Q: What surface of the target does this binder cover?

A: The target is a bacterial Pleckstrin homology domain-containing protein from Sporosarcina. The binder, a helical minibinder of 80 residues, lies across several of its strands and the adjoining loops, a surface that mixes nonpolar and charged side chains. All structures and outcomes here come from computation, and none from measurement.

Q: The target sequence is: MNNSSDQLLLSLSYISIHRVVDRIEQTHQKSYHTMCLFQDRITTSERSFPLKHVFDVSYRPFSGHTGLFYLHTNEGVFTFEIEEEPEQFILLYKQIQSK

The starting binder is: DEEYRNMLREFLSEVRAENNPKSLLMLFNDAYTILYFFTGEEKFRKEAYRMGKLKLMNVPRGAVMKKKKEVIEAIEKALQ

Here is the predicted structure of the unmutated complex.
């Protein structure tokens, strides 16, 4: 296996939530997805973000082991809910971008 | 459910205290994102997306302060 831009370097799980309001009950239904870091891009289940277009990544924690993860891009801020601390993902992203 | 309510209470406090327009735009993005997760209302998803794009722009202070009032009211209504 070579060290090309197609090699997955690290991944991070993120959540989508949609409320199901049926009859008299509201419920939250979670869907889990994967954010993948490559040498030249970050991908989600729906999009690919070339790293040239990602100015920064950042994280805001909340209680209960959840938080908000942000991709700061040339198209605006994309926000993802995560249930793990993304320190390794952020560190590796910044290492790639520092070169 | 209670997790999102706690997040909204925190954002309400922060939005009320914040006066820097750039900082407010990020708080608006956060608040509308959580409002969408909590309520499921598509209007909040659209506003969150719009707030994320506005961070790339020079937004007049007056417009940001008007949005601040709207965001506070939206959070307060959701927490009723």
């Amino acid at each position: 296996m070579n060290n090309s831009s197609d090699q997955l370097l690290l991944s991070l799980s993120y959540i989508s939530i949609h409320r199901v309001v049926d009859r008299i009950e509201q419920t939250h239904q979670k869907s889990y997805h994967t954010m993948c870091l490559f040498q030249d891009r970050i991908t989600t289940s729906e999009r690919s973000f070339p790293l040239k277009h990602v100015f920064d990544v950042s994280y805001r924690p909340f209680s209960g082991h959840t938080g908000l993860f942000y991709l700061h891009t040339n198209e605006g801020v994309f926000t993802f809910e995560i249930e793990e601390e993304p320190e390794q993902f952020i560190l590796l992203y910044k290492q790639i971008q520092s070169k | 459910d209670e997790e999102y309510r706690n997040m909204l209470r925190e954002f309400l406090s922060e939005v009320r205290a914040e006066n820097n327009p750039k900082s407010l735009l990020m708080l608006f993005n956060d608040a509308y994102t959580i409002l969408y997760f909590f309520t499921g209302e598509e209007k909040f998803r659209k506003e969150a997306y719009r707030m994320g794009k506005l961070k790339l722009m020079n937004v007049p202070r007056g417009a940001v302060m008007k949005k601040k009032k709207e965001v506070i009211e939206a959070i307060e209504k959701a927490l009723q």

The first trial pairs E14D in the binder's helix 1 with F38A in helix 2. What happens?

A: The pair is predicted to impair binding. D14 keeps the salt bridge that E14 makes with target R60, while A38 loses a backbone hydrogen bond to target R19, and binder I34 gains contact with target F62. The cost cannot be assigned to either replacement alone.

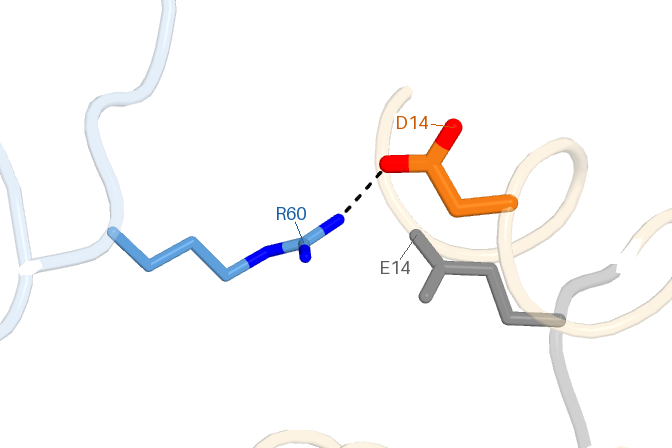
E14D beside target R60, with the old side chain gray, the new one orange and target residues blue. These views use one predicted model apiece and draw its polar contacts as dashes; the text counts only contacts that most of the models share.

Q: What about I34E, in helix 2?

A: This variant is predicted to bind far worse. I34 rests against target L68, whereas the glutamate version cannot be placed reliably on the target. Putting a charge against a nonpolar side chain is probably costly.

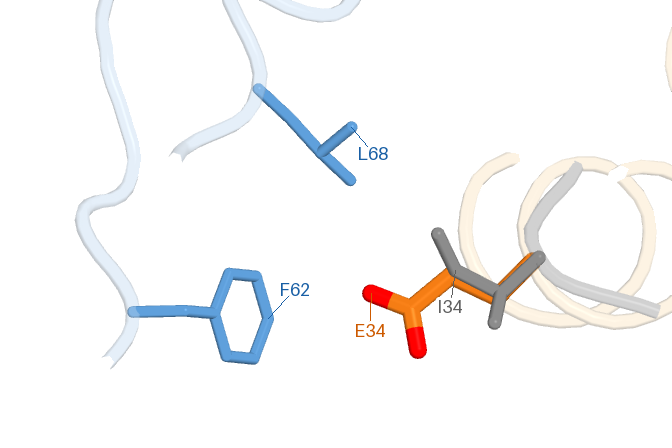
I34E laid onto the earlier design's pose, with target F62 and L68.

Q: How does G52S, in helix 3, fare?

A: It is predicted to destabilize the complex. G52 makes a backbone-to-backbone hydrogen bond with target V77, and serine merely leans on that residue. Binder N29 also loses its hydrogen bond to target T79, and binder D30 its contact with target L68. The added side chain may push the helix away from the strand.

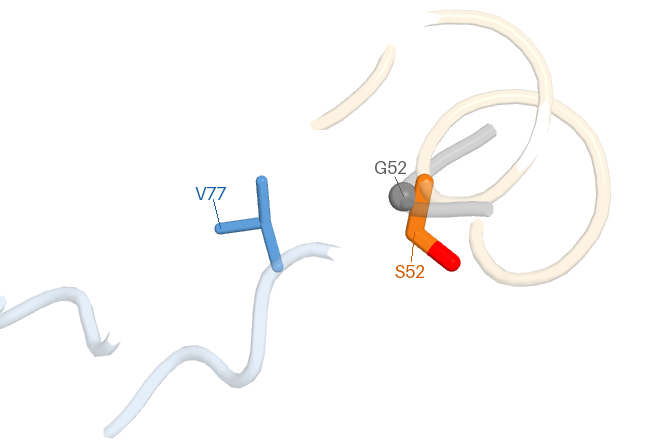
G52S next to target V77.

Q: And E14D together with L56Q in helix 3?

A: The combination is predicted to diminish binding. In the starting design, E14 pairs with target R60 and L56 covers the target loop at N74, E75 and G76. The variant's placement is uncertain, so a shorter acid and a more polar loop contact are only possible causes.

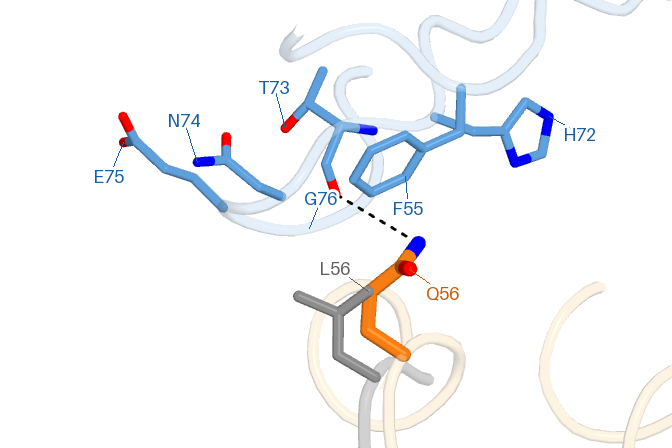
L56Q with target F55, H72, T73, N74, E75 and G76.

Q: What does Y4F do in helix 1?

A: It is predicted to impair binding severely. Y4 lies against target I17 and E81 and hydrogen-bonds to E81, while no dependable arrangement emerges with F4. Phenylalanine lacks only the hydroxyl, which suggests that this hydrogen bond matters a great deal.

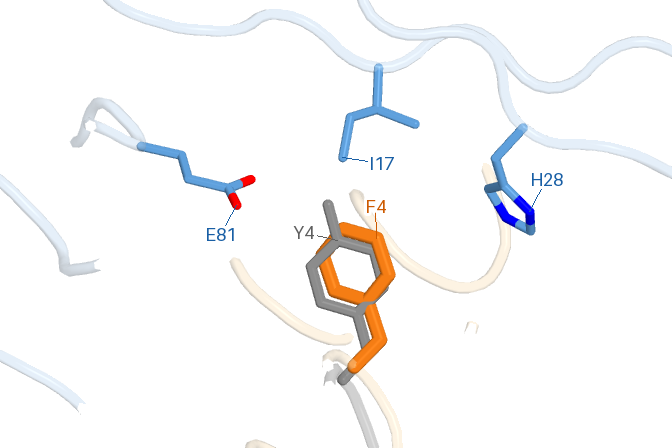
Y4F with target I17, H28 and E81.

Q: Back in helix 3, what comes of G52A?

A: Alanine is predicted to bind worse than glycine. Its complex is too uncertain to show whether the backbone bond to target V77 survives. Since serine also does worse, the likely problem is having any side chain where the two backbones meet.

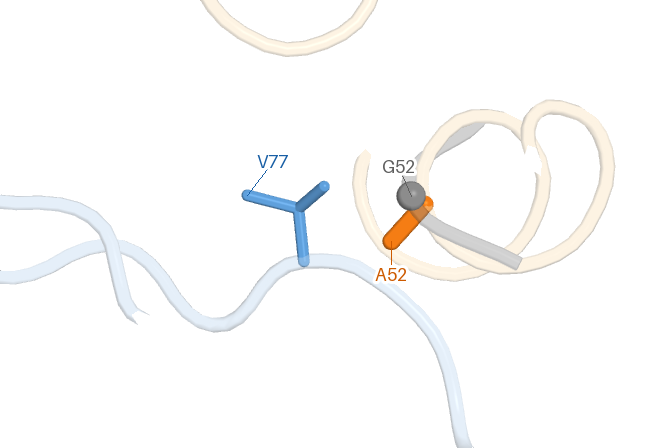
G52A next to target V77.

Q: What is the outcome of T33V, in helix 2?

A: The replacement is predicted to diminish binding. Both side chains touch target T79, and binder K55 gains contact with target V77. Valine exchanges a hydroxyl for a methyl, but the contacts do not explain the decline.

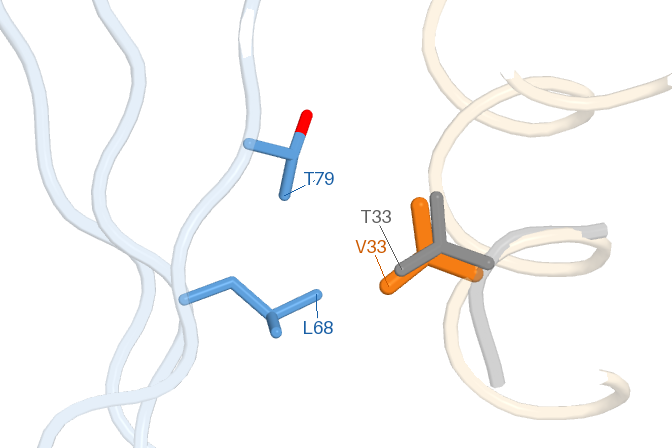
T33V with target L68 and T79.

Q: The next trial combines F37G in helix 2 with K55V in helix 3. How does it compare?

A: It is predicted to boost binding greatly, and becomes the best design so far. F37 presses on target E81, whereas G37 only grazes I17 and E81. K55 just brushes target H72 and V77, whereas V55 settles against V77, a natural match of nonpolar groups.

Elsewhere, binder E3 no longer sits near the like charge of target E81 and gains hydrogen bonds to the target backbone at H65 and T66. Binder R45 also forms a salt bridge with target E46. Removing a nonpolar ring from beside an acid may help, as may the valine's packing, but this trial cannot separate them.

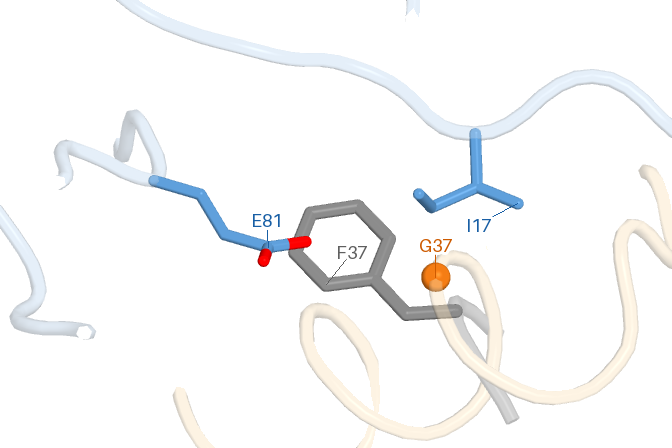
F37G with target I17 and E81.

Q: With both carried forward, what does G37H do?

A: Histidine is predicted to improve binding further, and it is kept. Where glycine hardly reaches the target, H37 fits against I17 and E81 and hydrogen-bonds to E81. A ring with a polar nitrogen seems well suited to this partly nonpolar, partly acidic patch. The gain comes even though binder E3 loses its bond to target H65 and binder R45 loses its salt bridge.

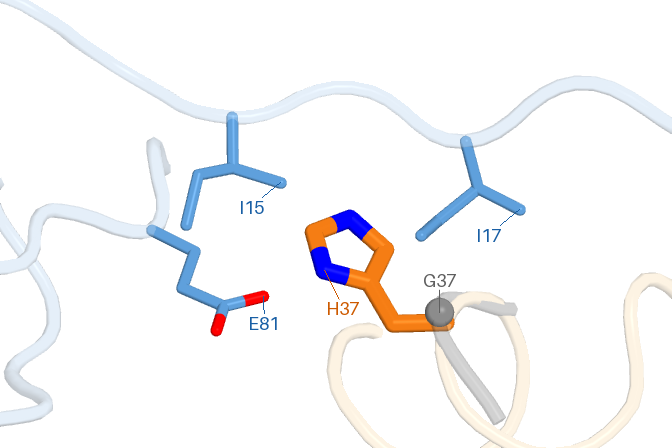
G37H with target I15, I17 and E81.

Q: What about D30Y in helix 2, with G40N in the following loop?

A: Together they are predicted to destabilize the complex badly, leaving no trustworthy placement. D30 forms a salt bridge with target R60, hydrogen-bonds to Y70 and contacts L68 and Y70, while binder G40 has a backbone hydrogen bond to target R19. A bulky, neutral tyrosine probably disrupts the aspartate's network, though the loop replacement may contribute too.

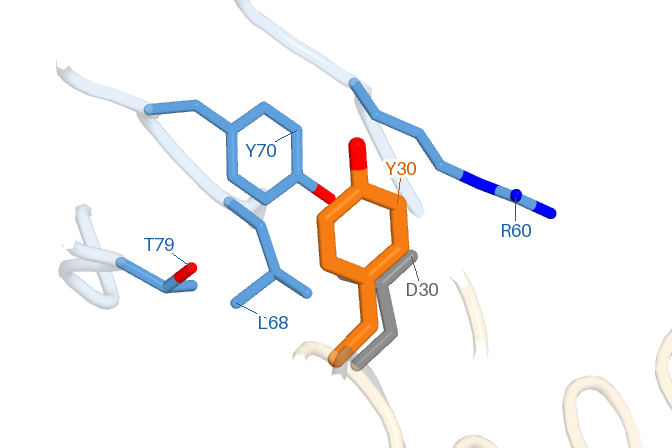
D30Y with target R60, L68, Y70 and T79.

Q: And N6E in helix 1 with Y49E in helix 3?

A: Predicted binding stays about the same, and neither is kept. N6 has no lasting target contact, and E6 only skims target S63. E49 gives up the tyrosine's contact with target F78, while binder I34 gains one with target L68. The F78 contact appears dispensable.

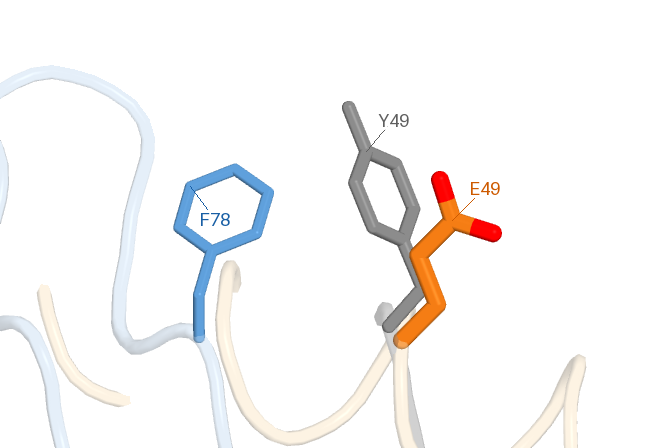
Y49E next to target F78.

Q: How does M7F, in helix 1, turn out?

A: It is predicted to bind worse than the best design so far. Both residues lie against target F62 and T66, but with phenylalanine, F62 loses contact with binder E10 and gains it with binder I34. The rigid ring may fit this spot less comfortably than flexible methionine.

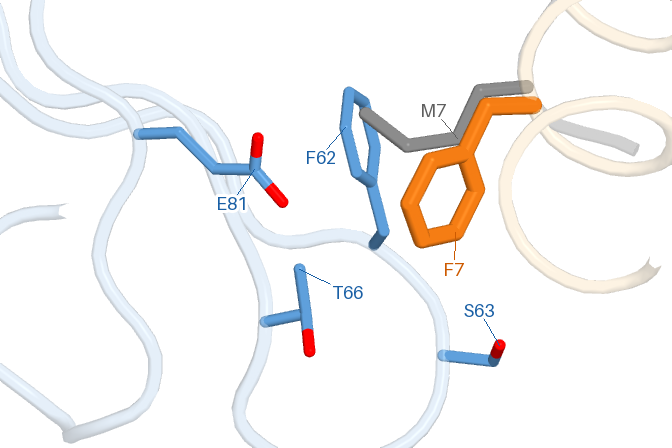
M7F with target F62, S63, T66 and E81.

Q: What does K67M do in helix 4?

A: It leaves predicted binding essentially unchanged and is not carried forward. Neither lysine nor methionine makes a persistent contact with the target, which probably accounts for the result.

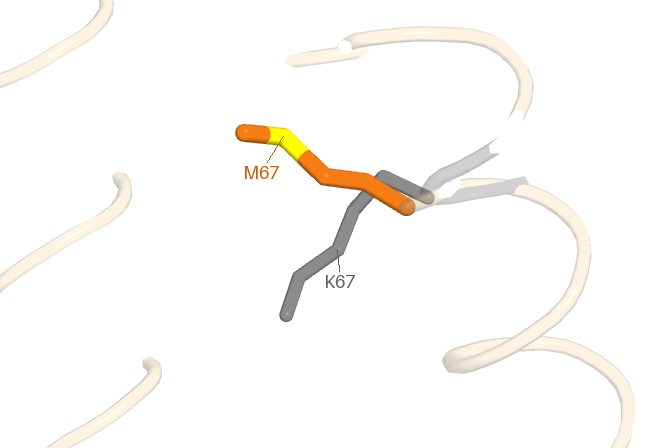
K67M, with no target residue close enough to be drawn.

Q: What happens with F11L, in helix 1?

A: Leucine is predicted to stabilize the complex, and joins the best design so far. F11 contacts target R60 and F62, and L11 keeps only F62. However, binder E10 gains hydrogen bonds to the side chain and backbone of target S63, and binder E3 regains its bond to the backbone of target H65. The smaller side chain may let helix 1 sit better against that loop.

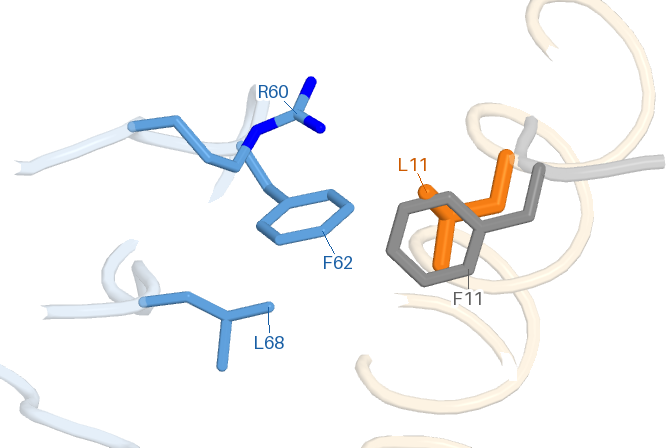
F11L with target R60, F62 and L68.

Q: How about E3N in helix 1 with Y49M in helix 3?

A: The pair is predicted to bind about equally well, and is not adopted. N3 retains a hydrogen bond to target T66 but lacks the glutamate's bonds to the H65 and T66 backbone. M49 loses touch with target F78, and binder M7 with target T66. The contacts alone do not show why these losses cost so little.

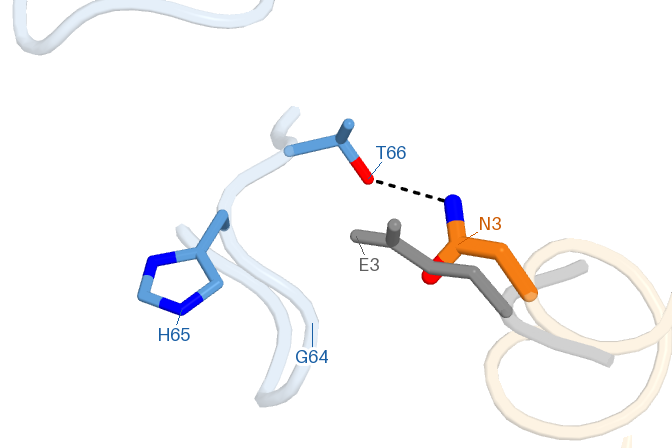
E3N with target G64, H65 and T66.

Q: What does T33V do in the present background?

A: This time predicted binding hardly changes, and threonine stays. Either residue again rests on target T79. The earlier penalty seems to depend on the surrounding design, though valine offers no advantage in either setting.

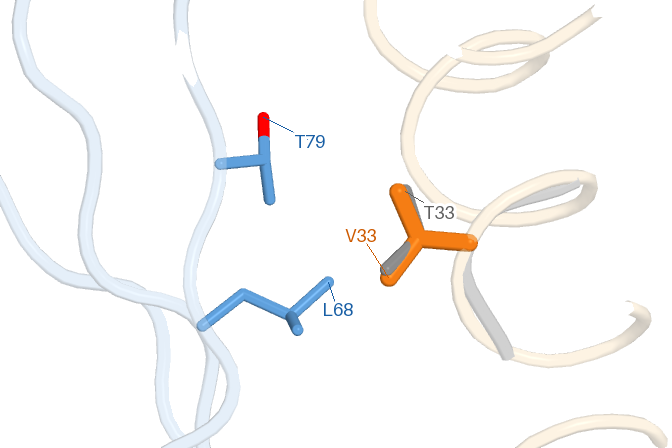
T33V with target L68 and T79.

Q: Which design ranks best overall?

A: The one carrying F11L, F37H and K55V. It is predicted to bind far better than the start, and its interface is modelled with confidence.

Its sequence is: DEEYRNMLRELLSEVRAENNPKSLLMLFNDAYTILYHFTGEEKFRKEAYRMGKLVLMNVPRGAVMKKKKEVIEAIEKALQ

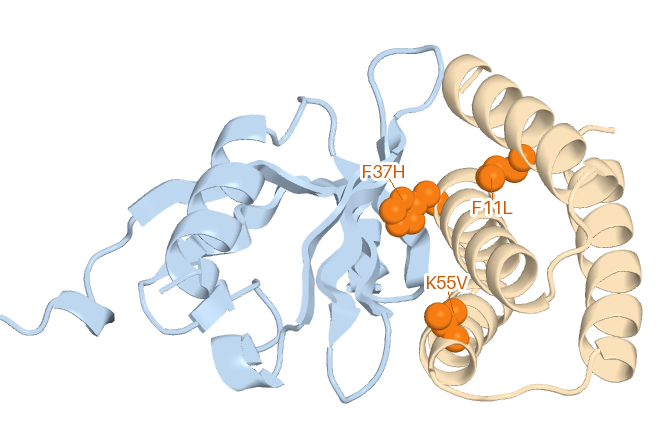
The whole final complex, with the target pale blue, the binder pale orange and side chains that differ from the start as orange spheres.

Q: So what does this target want from a binder?

A: The predictions favor rings that can hydrogen-bond to target E81, supplied by binder Y4 and H37. Against target F62, they favor methionine at binder position 7 and leucine at 11 over phenylalanine. Nonpolar I34 suits target L68, and G52 lets the binder backbone meet target V77.

The favored design also sets V55 against target V77, L56 against target G76, and the acids E14 and D30 against target R60, although the evidence for these comes only from paired replacements. Binder positions 3, 6, 49 and 67 appear more tolerant. The predictions argue against removing the hydroxyl at 4, placing an acid at 34 or adding even a small side chain at 52.